The target is a bacterial plasmid stabilization protein.

Target sequence: MPKRIRIAAEAEEELRSAIAWYNERRPKLGDELYAEAVDALDRLRETPVGAVPAHGSTAVPAPGSTAKDPVWRVFLKRFPYSVVYMVKGEEIQVIAFAHFKRRPGYWRK

Starting binder sequence: PKMTVEQLLERLETNMAIAAKDTPPNAGEGDTLSDEELKEEYEKLKKQIREMHKKGTLPLYPQ

Backbone model:
């Protein structure tokens, strides 16, 4: 069954900023990033809790992940970004849209 | 047909090269990795992925 996705305000802002940044570099490039992000989120909705995503992505433990507070990430295909998330019950909580050059684990305090 | 581990790593390496040239938006001072630090993090990620694959815990998907 699809899970509900909640996106943290910080992650929404990171995605919005990334879209704008790429659009400034080349027309419609940020639109391509957005399309990949949406596709990744759609696949996460269909992925069983803590399980292998169904198609087109690979989830691995993210920096700062622990057995008690697992944190996962999936990678976009053509952009140096990952979707960082946690699974809480029937909900997937996206906590970052993280550029590869950001400090590992910055989404935790 | 499933993506191979090598196809996944090739994709990630390409994106790491892109990342090295980018300035991530909304990053504060000291919140970004140096080129050397980025390479170190990528080597850790490759090792993690290869170990997960060896253990059978790395999901690989059709393209």
């Amino acid at each position: 069954m699809p899970k509900r996705i909640r996106i943290a305000a910080e992650a929404e802002e990171e995605l919005r900023s990334a879209i704008a940044w790429y659009n400034e570099r080349r027309p419609k490039l940020g639109d391509e990033l957005y399309a990949e992000a949406v596709d990744a989120l759609d696949r996460l909705r269909e992925t069983p809790v803590g399980a292998v995503p169904a198609h087109g992505s690979t989830a691995v433990p993210a920096p700062g992940s622990t057995a008690k507070d697992p944190v996962w990430r999936v990678f976009l295909k053509r952009f140096p970004y990952s979707v960082v998330y946690m699974v809480k019950g029937e909900e997937i909580q996206v906590i970052a849209f993280a550029h590869f050059k950001r400090r590992p684990g910055y989404w935790r305090k | 047909p499933k993506m191979t581990v090598e196809q996944l790593l090739e994709r990630l390496e390409t994106n790491m090269a892109i990342a090295a040239k980018d300035t991530p938006p909304n990053a504060g001072e000291g919140d970004t990795l140096s080129d050397e630090e980025l390479k170190e993090e990528y080597e850790k990620l490759k090792k993690q992925i290869r170990e997960m694959h060896k253990k059978g815990t790395l999901p690989l998907y059709p393209q």

All structures and binding outcomes here are computed predictions, and none comes from an assay.

The first variant combines Leu8Phe, Thr23Val and Pro59His, and its predicted affinity is higher than the starting binder's. In binder helix 1, Phe8 keeps the leucine's contact with target Thr58 and also reaches target Phe75. In the binder's loops, Val23 gives up a backbone hydrogen bond to target Trp21, while His59 keeps one to target Thr58 but leaves target Val52. The added aromatic packing may explain the gain, though no replacement is tested alone. This variant becomes the parent, the design on which further variants are built.

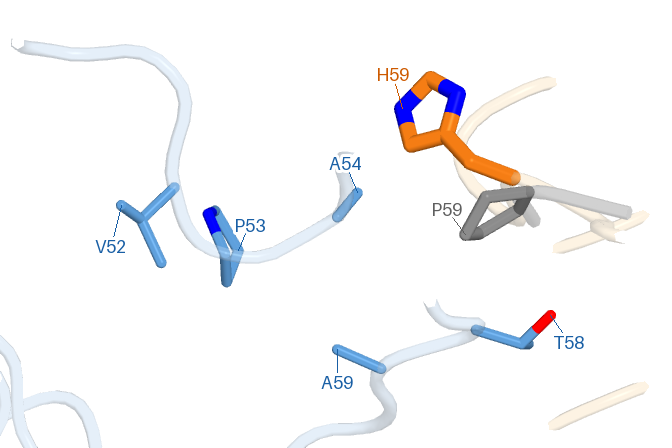
Pro59His near target Val52, Pro53 and Thr58, with the old side chain in gray, the new one in orange and target residues in blue. Dashes in these pictures mark polar contacts in a single prediction; only those that persist from model to model count as bonds in the text.

With Asn15Trp and Ser34Gln, predicted affinity is much lower than the parent's. Binder Asn15, in helix 1, hydrogen bonds to the backbone of target Leu76, Lys77 and Phe79, and tryptophan retains only the bond to Lys77. Binder loop position 34 has no lasting contact either way, so the likely cause is the loss of a small amide that can both donate and accept hydrogen bonds.

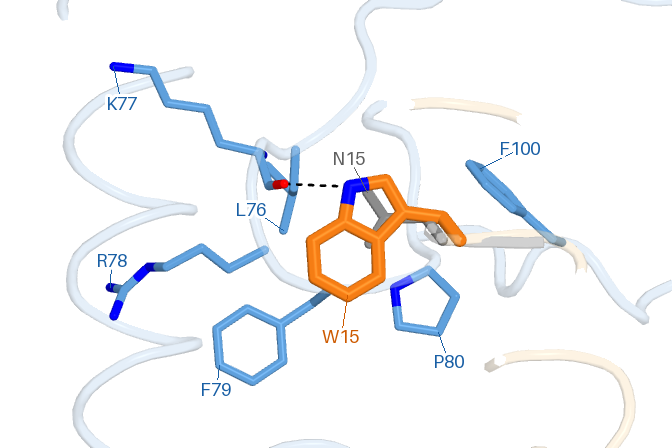
Asn15Trp beside target Leu76 to Pro80 and Phe100.

Asn15Tyr with Met16Leu, both in helix 1, is expected to give a weaker binder. Binder Leu16 rests on target Phe100 as the methionine does. The tyrosine trades the asparagine's hydrogen bonds for others, to the backbone of target Tyr81 and Ser82, and binder Phe8 and Arg11 lose target Phe75 and Lys77, respectively. Accommodating the ring appears to disturb the rest of the helix.

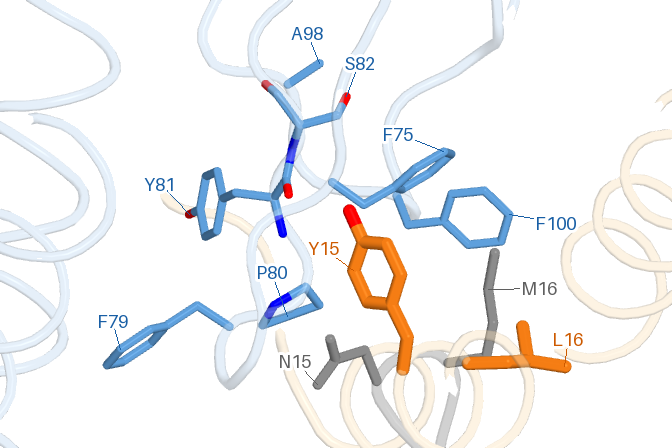
Asn15Tyr and Met16Leu with target Phe75, Tyr81, Ser82 and Phe100.

A variant carrying Leu38Ile and Gln63Ile has much lower predicted affinity. In helix 2, binder Leu38 lies against target Phe100 and Lys101, whereas isoleucine, which branches closer to the backbone, reaches only the lysine. At the binder's C-terminus, Ile63 sits more firmly on target Lys77 than the glutamine does. The lost contact with the aromatic ring plausibly outweighs this gain.

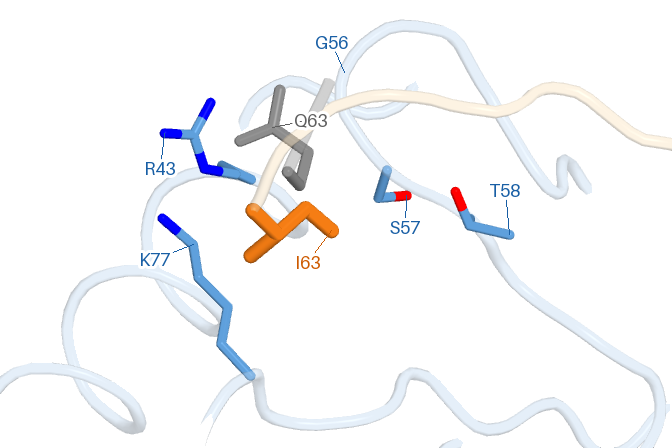
Gln63Ile with target Arg43, Thr58 and Lys77.

Predicted affinity is lower for Glu37Asp with Leu58Phe. Neither acid at position 37 of binder helix 2 engages the target steadily. In the binder's C-terminal loop, Phe58 adds target Val60 to the existing contact with target Thr58. The ring may crowd its neighbours, since binder Gln48 loses target Val60, binder Phe8 loses target Phe75, and binder His59 loses its backbone hydrogen bond.

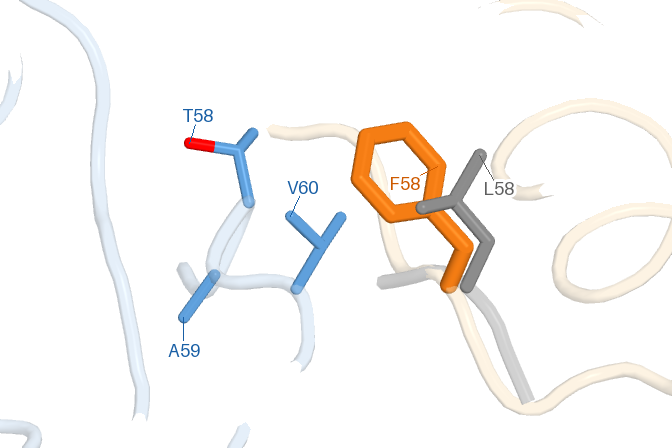
Leu58Phe next to target Thr58, Ala59 and Val60.

The combination of Asn15His, Pro25Ala and Glu41Met is expected to be a weaker binder. Binder His15 keeps the hydrogen bonds to target Leu76 and Lys77 but, like tryptophan and tyrosine, misses the one to target Phe79. Ala25, in the binder's central loop, leaves target Ser17 and only grazes target Trp21, while binder Met41 in helix 2 loosens the contact with target Pro104. Any of these losses could contribute.

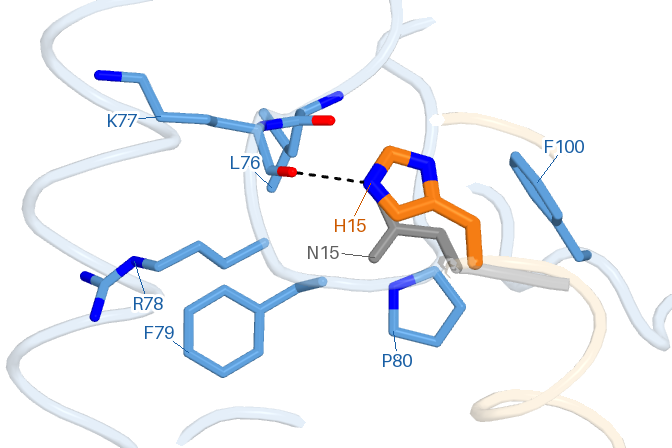
Asn15His with target Leu76, Lys77, Phe79 and Phe100.

Together, Arg11Lys, Ile18Val and Leu60Lys make predicted affinity much lower. In binder helix 1, Lys11 hardly reaches target Lys77, on which the arginine rests, and Val18 still meets target Pro80. Binder loop position 60 loses a marginal contact with target Thr58. The unchanged binder Asn15 comes away from target Phe79 and Pro80, which suggests that the shorter side chains seat the helix less well.

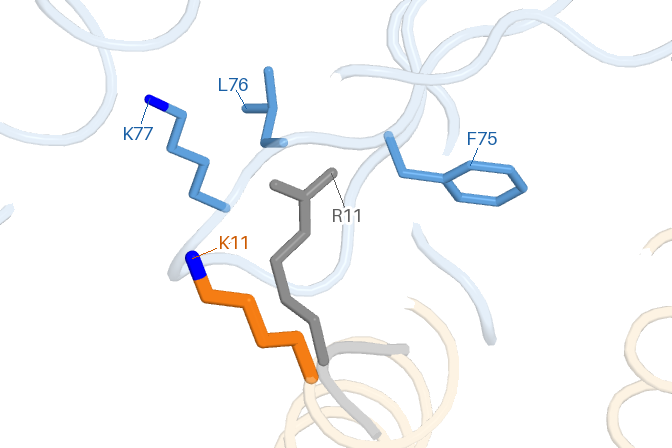
Arg11Lys near target Phe75, Leu76 and Lys77.

Ile18Gln, Pro24Glu and His59Leu yield a variant with lower predicted affinity. Binder Gln18 stays on target Pro80, and the backbone hydrogen bond of binder residue 59 moves from target Thr58 to Ser57. In the binder's central loop, Glu24 lacks the proline's contact with target Lys101, and its neighbours Pro25 and Asn26 both leave target Ser17. Without the rigid proline, this loop may hold its shape less well.

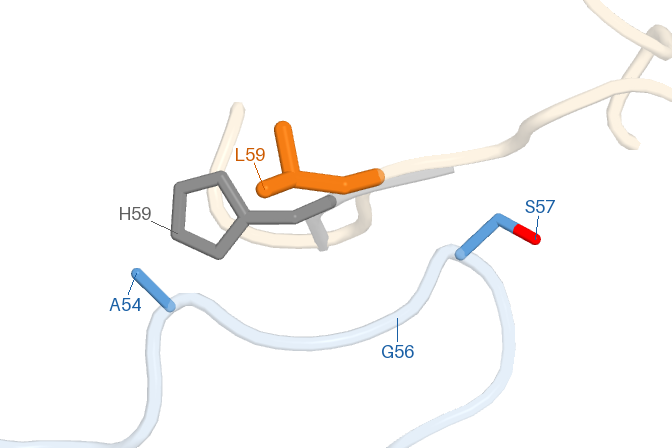
His59Leu with target Ala54, Gly56 and Ser57.

Pairing Ile18Tyr with Ala27Phe is expected to make a weaker binder. Binder Tyr18 keeps target Pro80, and Phe27 in the binder's central loop adds target His99 to the alanine's contact with target Arg102. The added bulk seems to rearrange the loop: binder Asp22 exchanges its hydrogen bond to target Tyr22 for a salt bridge with target Arg25, and binder Pro24 shifts toward target Trp21. These mixed changes do not clearly explain the decline.

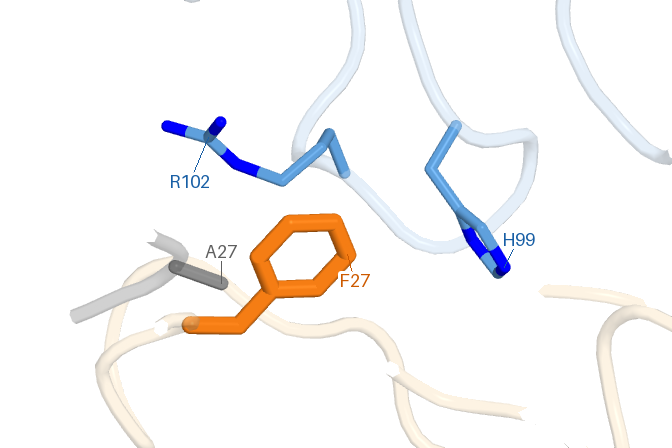
Ala27Phe beside target His99 and Arg102.

For Pro25Phe with Gln63His, predicted affinity is higher. Binder Pro25 contacts target Ser17 and Trp21, but the phenylalanine lies against target His99, Lys101 and Arg102, where an imidazole and long cationic side chains are plausible partners for an aromatic ring. Binder Pro24 moves onto target Trp21, and binder Asp22 gains packing with target Tyr22 and a backbone hydrogen bond to target His99. At the binder's C-terminus, His63 settles on target Arg43 in place of a faint contact with target Lys77. Either replacement could be responsible, and both pass into the new parent.

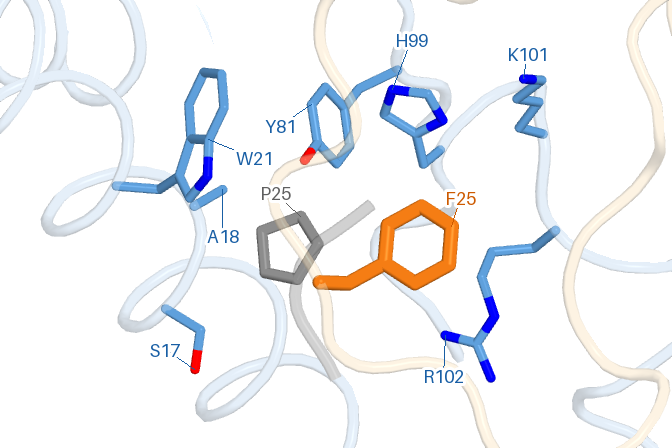
Pro25Phe among target Ser17, Trp21, His99, Lys101 and Arg102.

Against this parent, Ala27Pro, Thr32Val and His59Ser give lower predicted affinity. All three lie in binder loops. Position 27 stays clear of the target, and the valine improves a slight contact with target Lys101. The cost probably arises near the binder's C-terminus, where Ser59 and Tyr61 both lose backbone hydrogen bonds to target Thr58, and the tyrosine also lifts off target Gly56 and Ser57.

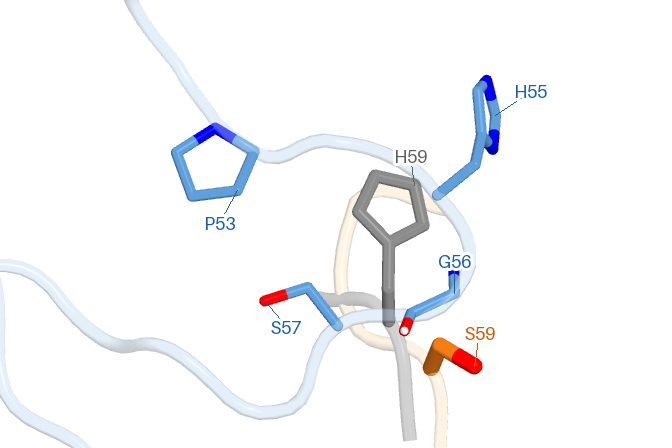
His59Ser with target Pro53, His55, Gly56 and Ser57.

A variant with Ala19Ser, Leu33Phe and Leu38Phe is expected to be a much weaker binder. In binder helix 1, the polar Ser19 loses the alanine's contact with target Phe100. Both phenylalanines keep the leucines' partners, and binder Phe33 in the central loop adds target Arg102. However, binder Asp31 loses its salt bridge to target Arg103, and binder Phe25 and Glu41 leave target Lys101 and Pro104, respectively. The larger rings may fit only at their neighbours' expense.

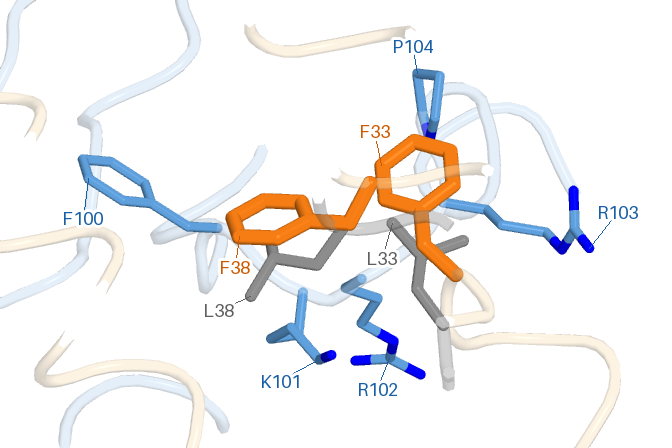
Leu33Phe and Leu38Phe along target Phe100 to Pro104.

Predicted affinity is much lower with Ala19Asn, Asp22Asn and Leu33Met. Binder Met33 reproduces the leucine's contacts. Binder Asn19 gains a hydrogen bond to the backbone of target Arg78 but leaves target Phe100, and nearby binder Asn15 loses target Phe79 and Pro80. The neutral binder Asn22 retains target Trp21 but lacks the aspartate's hydrogen bonds to target Tyr22 and His99. The contacts thus point to the two new asparagines, without separating their effects.

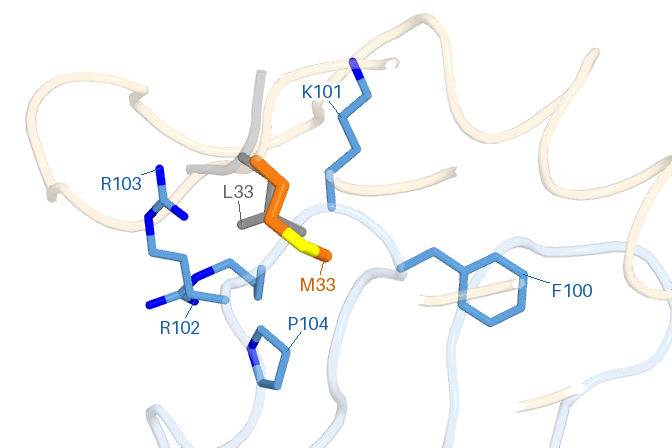
Leu33Met with target Lys101, Arg103 and Pro104.

Gly30Asp, Leu33Trp and Met52Asn are expected to produce a much weaker binder. In the binder's central loop, Asp30 gains a backbone hydrogen bond to target Arg103 and Trp33 bonds to the backbone of target Arg102, yet binder Phe25, Asp31 and Glu41 suffer the same losses as in the Leu33Phe variant. In helix 2, binder Asn52 abandons the methionine's hydrophobic contact with target Val60 and Pro61. Crowding and lost nonpolar packing probably outweigh the new bonds.

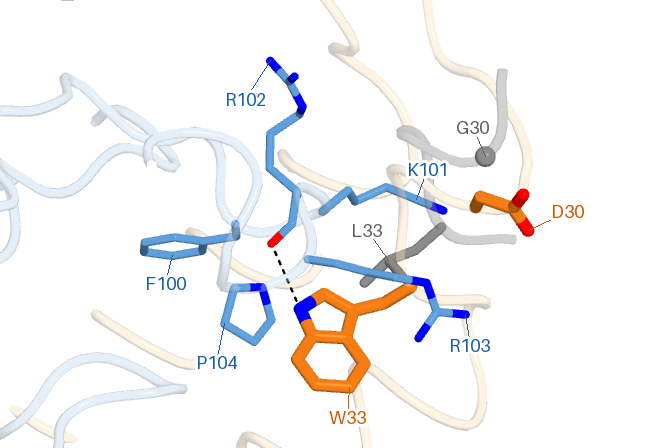
Leu33Trp and Gly30Asp beside target Lys101, Arg102, Arg103 and Pro104.

Combining Pro24Phe and Tyr61His leaves predicted affinity far lower. In the parent, binder Pro24 nestles among target Ala18, Trp21, Tyr22, Tyr81 and His99, a largely aromatic pocket that seems suited to its compact ring. Phenylalanine reaches only the tryptophan, and binder Asp22 loses contacts too. Meanwhile, binder His61 merely brushes target Thr58, without the tyrosine's backbone hydrogen bond or its packing against target Gly56 and Ser57. Both loops may share in the decline.

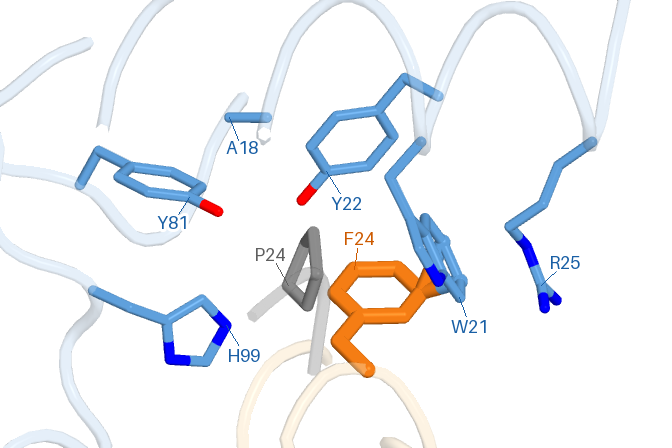
Pro24Phe with target Ala18, Trp21, Tyr22, Tyr81 and His99.

The variant bearing Arg11Gln and Leu33Asn is expected to be a far weaker binder. Binder Gln11 still rests on target Lys77. Binder Asn33 preserves the backbone pairing with target Lys101 but none of the leucine's packing against target Lys101, Arg103 and Pro104, and the salt bridge from binder Asp31 to target Arg103 disappears. A short polar side chain is presumably a poor cover for the proline and the aliphatic stems of these basic residues.

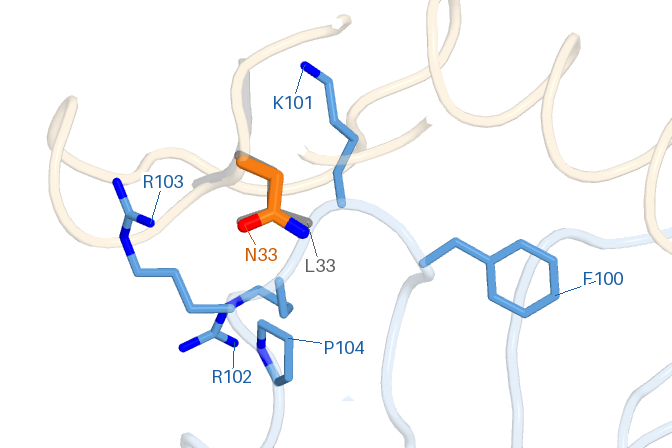
Leu33Asn near target Phe100 to Pro104.

With Asp22Ala, Asp31Tyr and Leu58Tyr, all in binder loops, predicted affinity is much lower. Binder Ala22 keeps only target Trp21, losing target Tyr22 and His99. Binder Tyr31 maintains the backbone pairing with target Arg103 but cannot form the aspartate's salt bridges to target Arg102 and Arg103. Binder Tyr58 presses more closely on target Thr58 and Val60, while binder Gln48 loses target Val60 and Pro61. Removing the carboxylates is a likely cause, and crowding by the ring at position 58 may add to it.

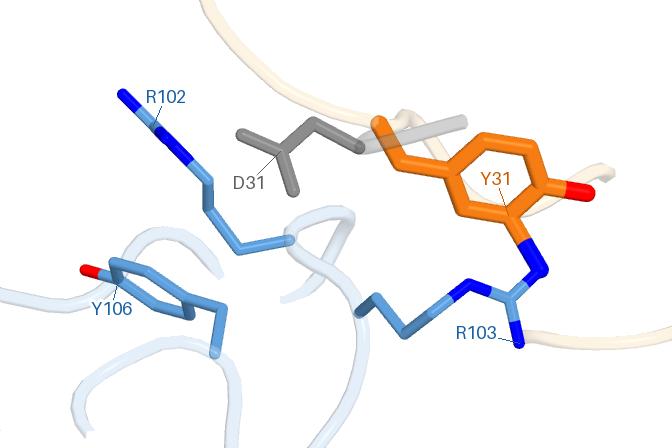
Asp31Tyr with target Arg102, Arg103 and Tyr106.

The best design overall carries Leu8Phe, Thr23Val, Pro25Phe, Pro59His and Gln63His, and its predicted affinity is much higher than the starting binder's. Its interface is modelled with confidence.

Final binder sequence: PKMTVEQFLERLETNMAIAAKDVPFNAGEGDTLSDEELKEEYEKLKKQIREMHKKGTLHLYPH

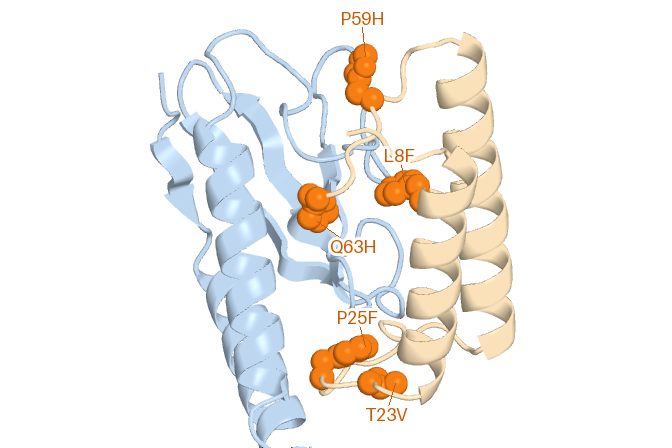
The whole final complex, with the target in pale blue, the binder in pale orange and the side chains that differ from the start as orange spheres.

Against this target, the predictions favor a binder whose helices cover the hydrophobic residues: binder Phe8, Leu12 and Leu45 on target Phe75, binder Met16, Ala19 and Leu38 on target Phe100, and binder Met52 on target Val60 and Pro61. Within that surface they favor a small amide, binder Asn15, to hydrogen bond with the backbone of target Leu76, Lys77 and Phe79.

In the binder's central loop, they favor aspartate at 22 for target Tyr22, proline at 24 for the aromatic pocket around target Trp21, and phenylalanine at 25 against target His99, Lys101 and Arg102. Binder Asp31 supplies the charge for target Arg102 and Arg103, and binder Leu33 combines backbone pairing with medium-sized hydrophobic packing. Toward the C-terminus, binder His59 and Tyr61 hold target Thr58 through their backbones, and binder His63 meets target Arg43.

The predictions disfavor variants with rings at binder positions 15, 33 or 58, polar side chains at 19, 33 or 52, or the loss of binder Asp22, Pro24, Asp31 or Leu38. Since replacements always come in groups, these preferences for single positions are inferences. Across the variants, a bigger side chain or an extra hydrogen bond often accompanies lower predicted affinity when established contacts nearby are lost.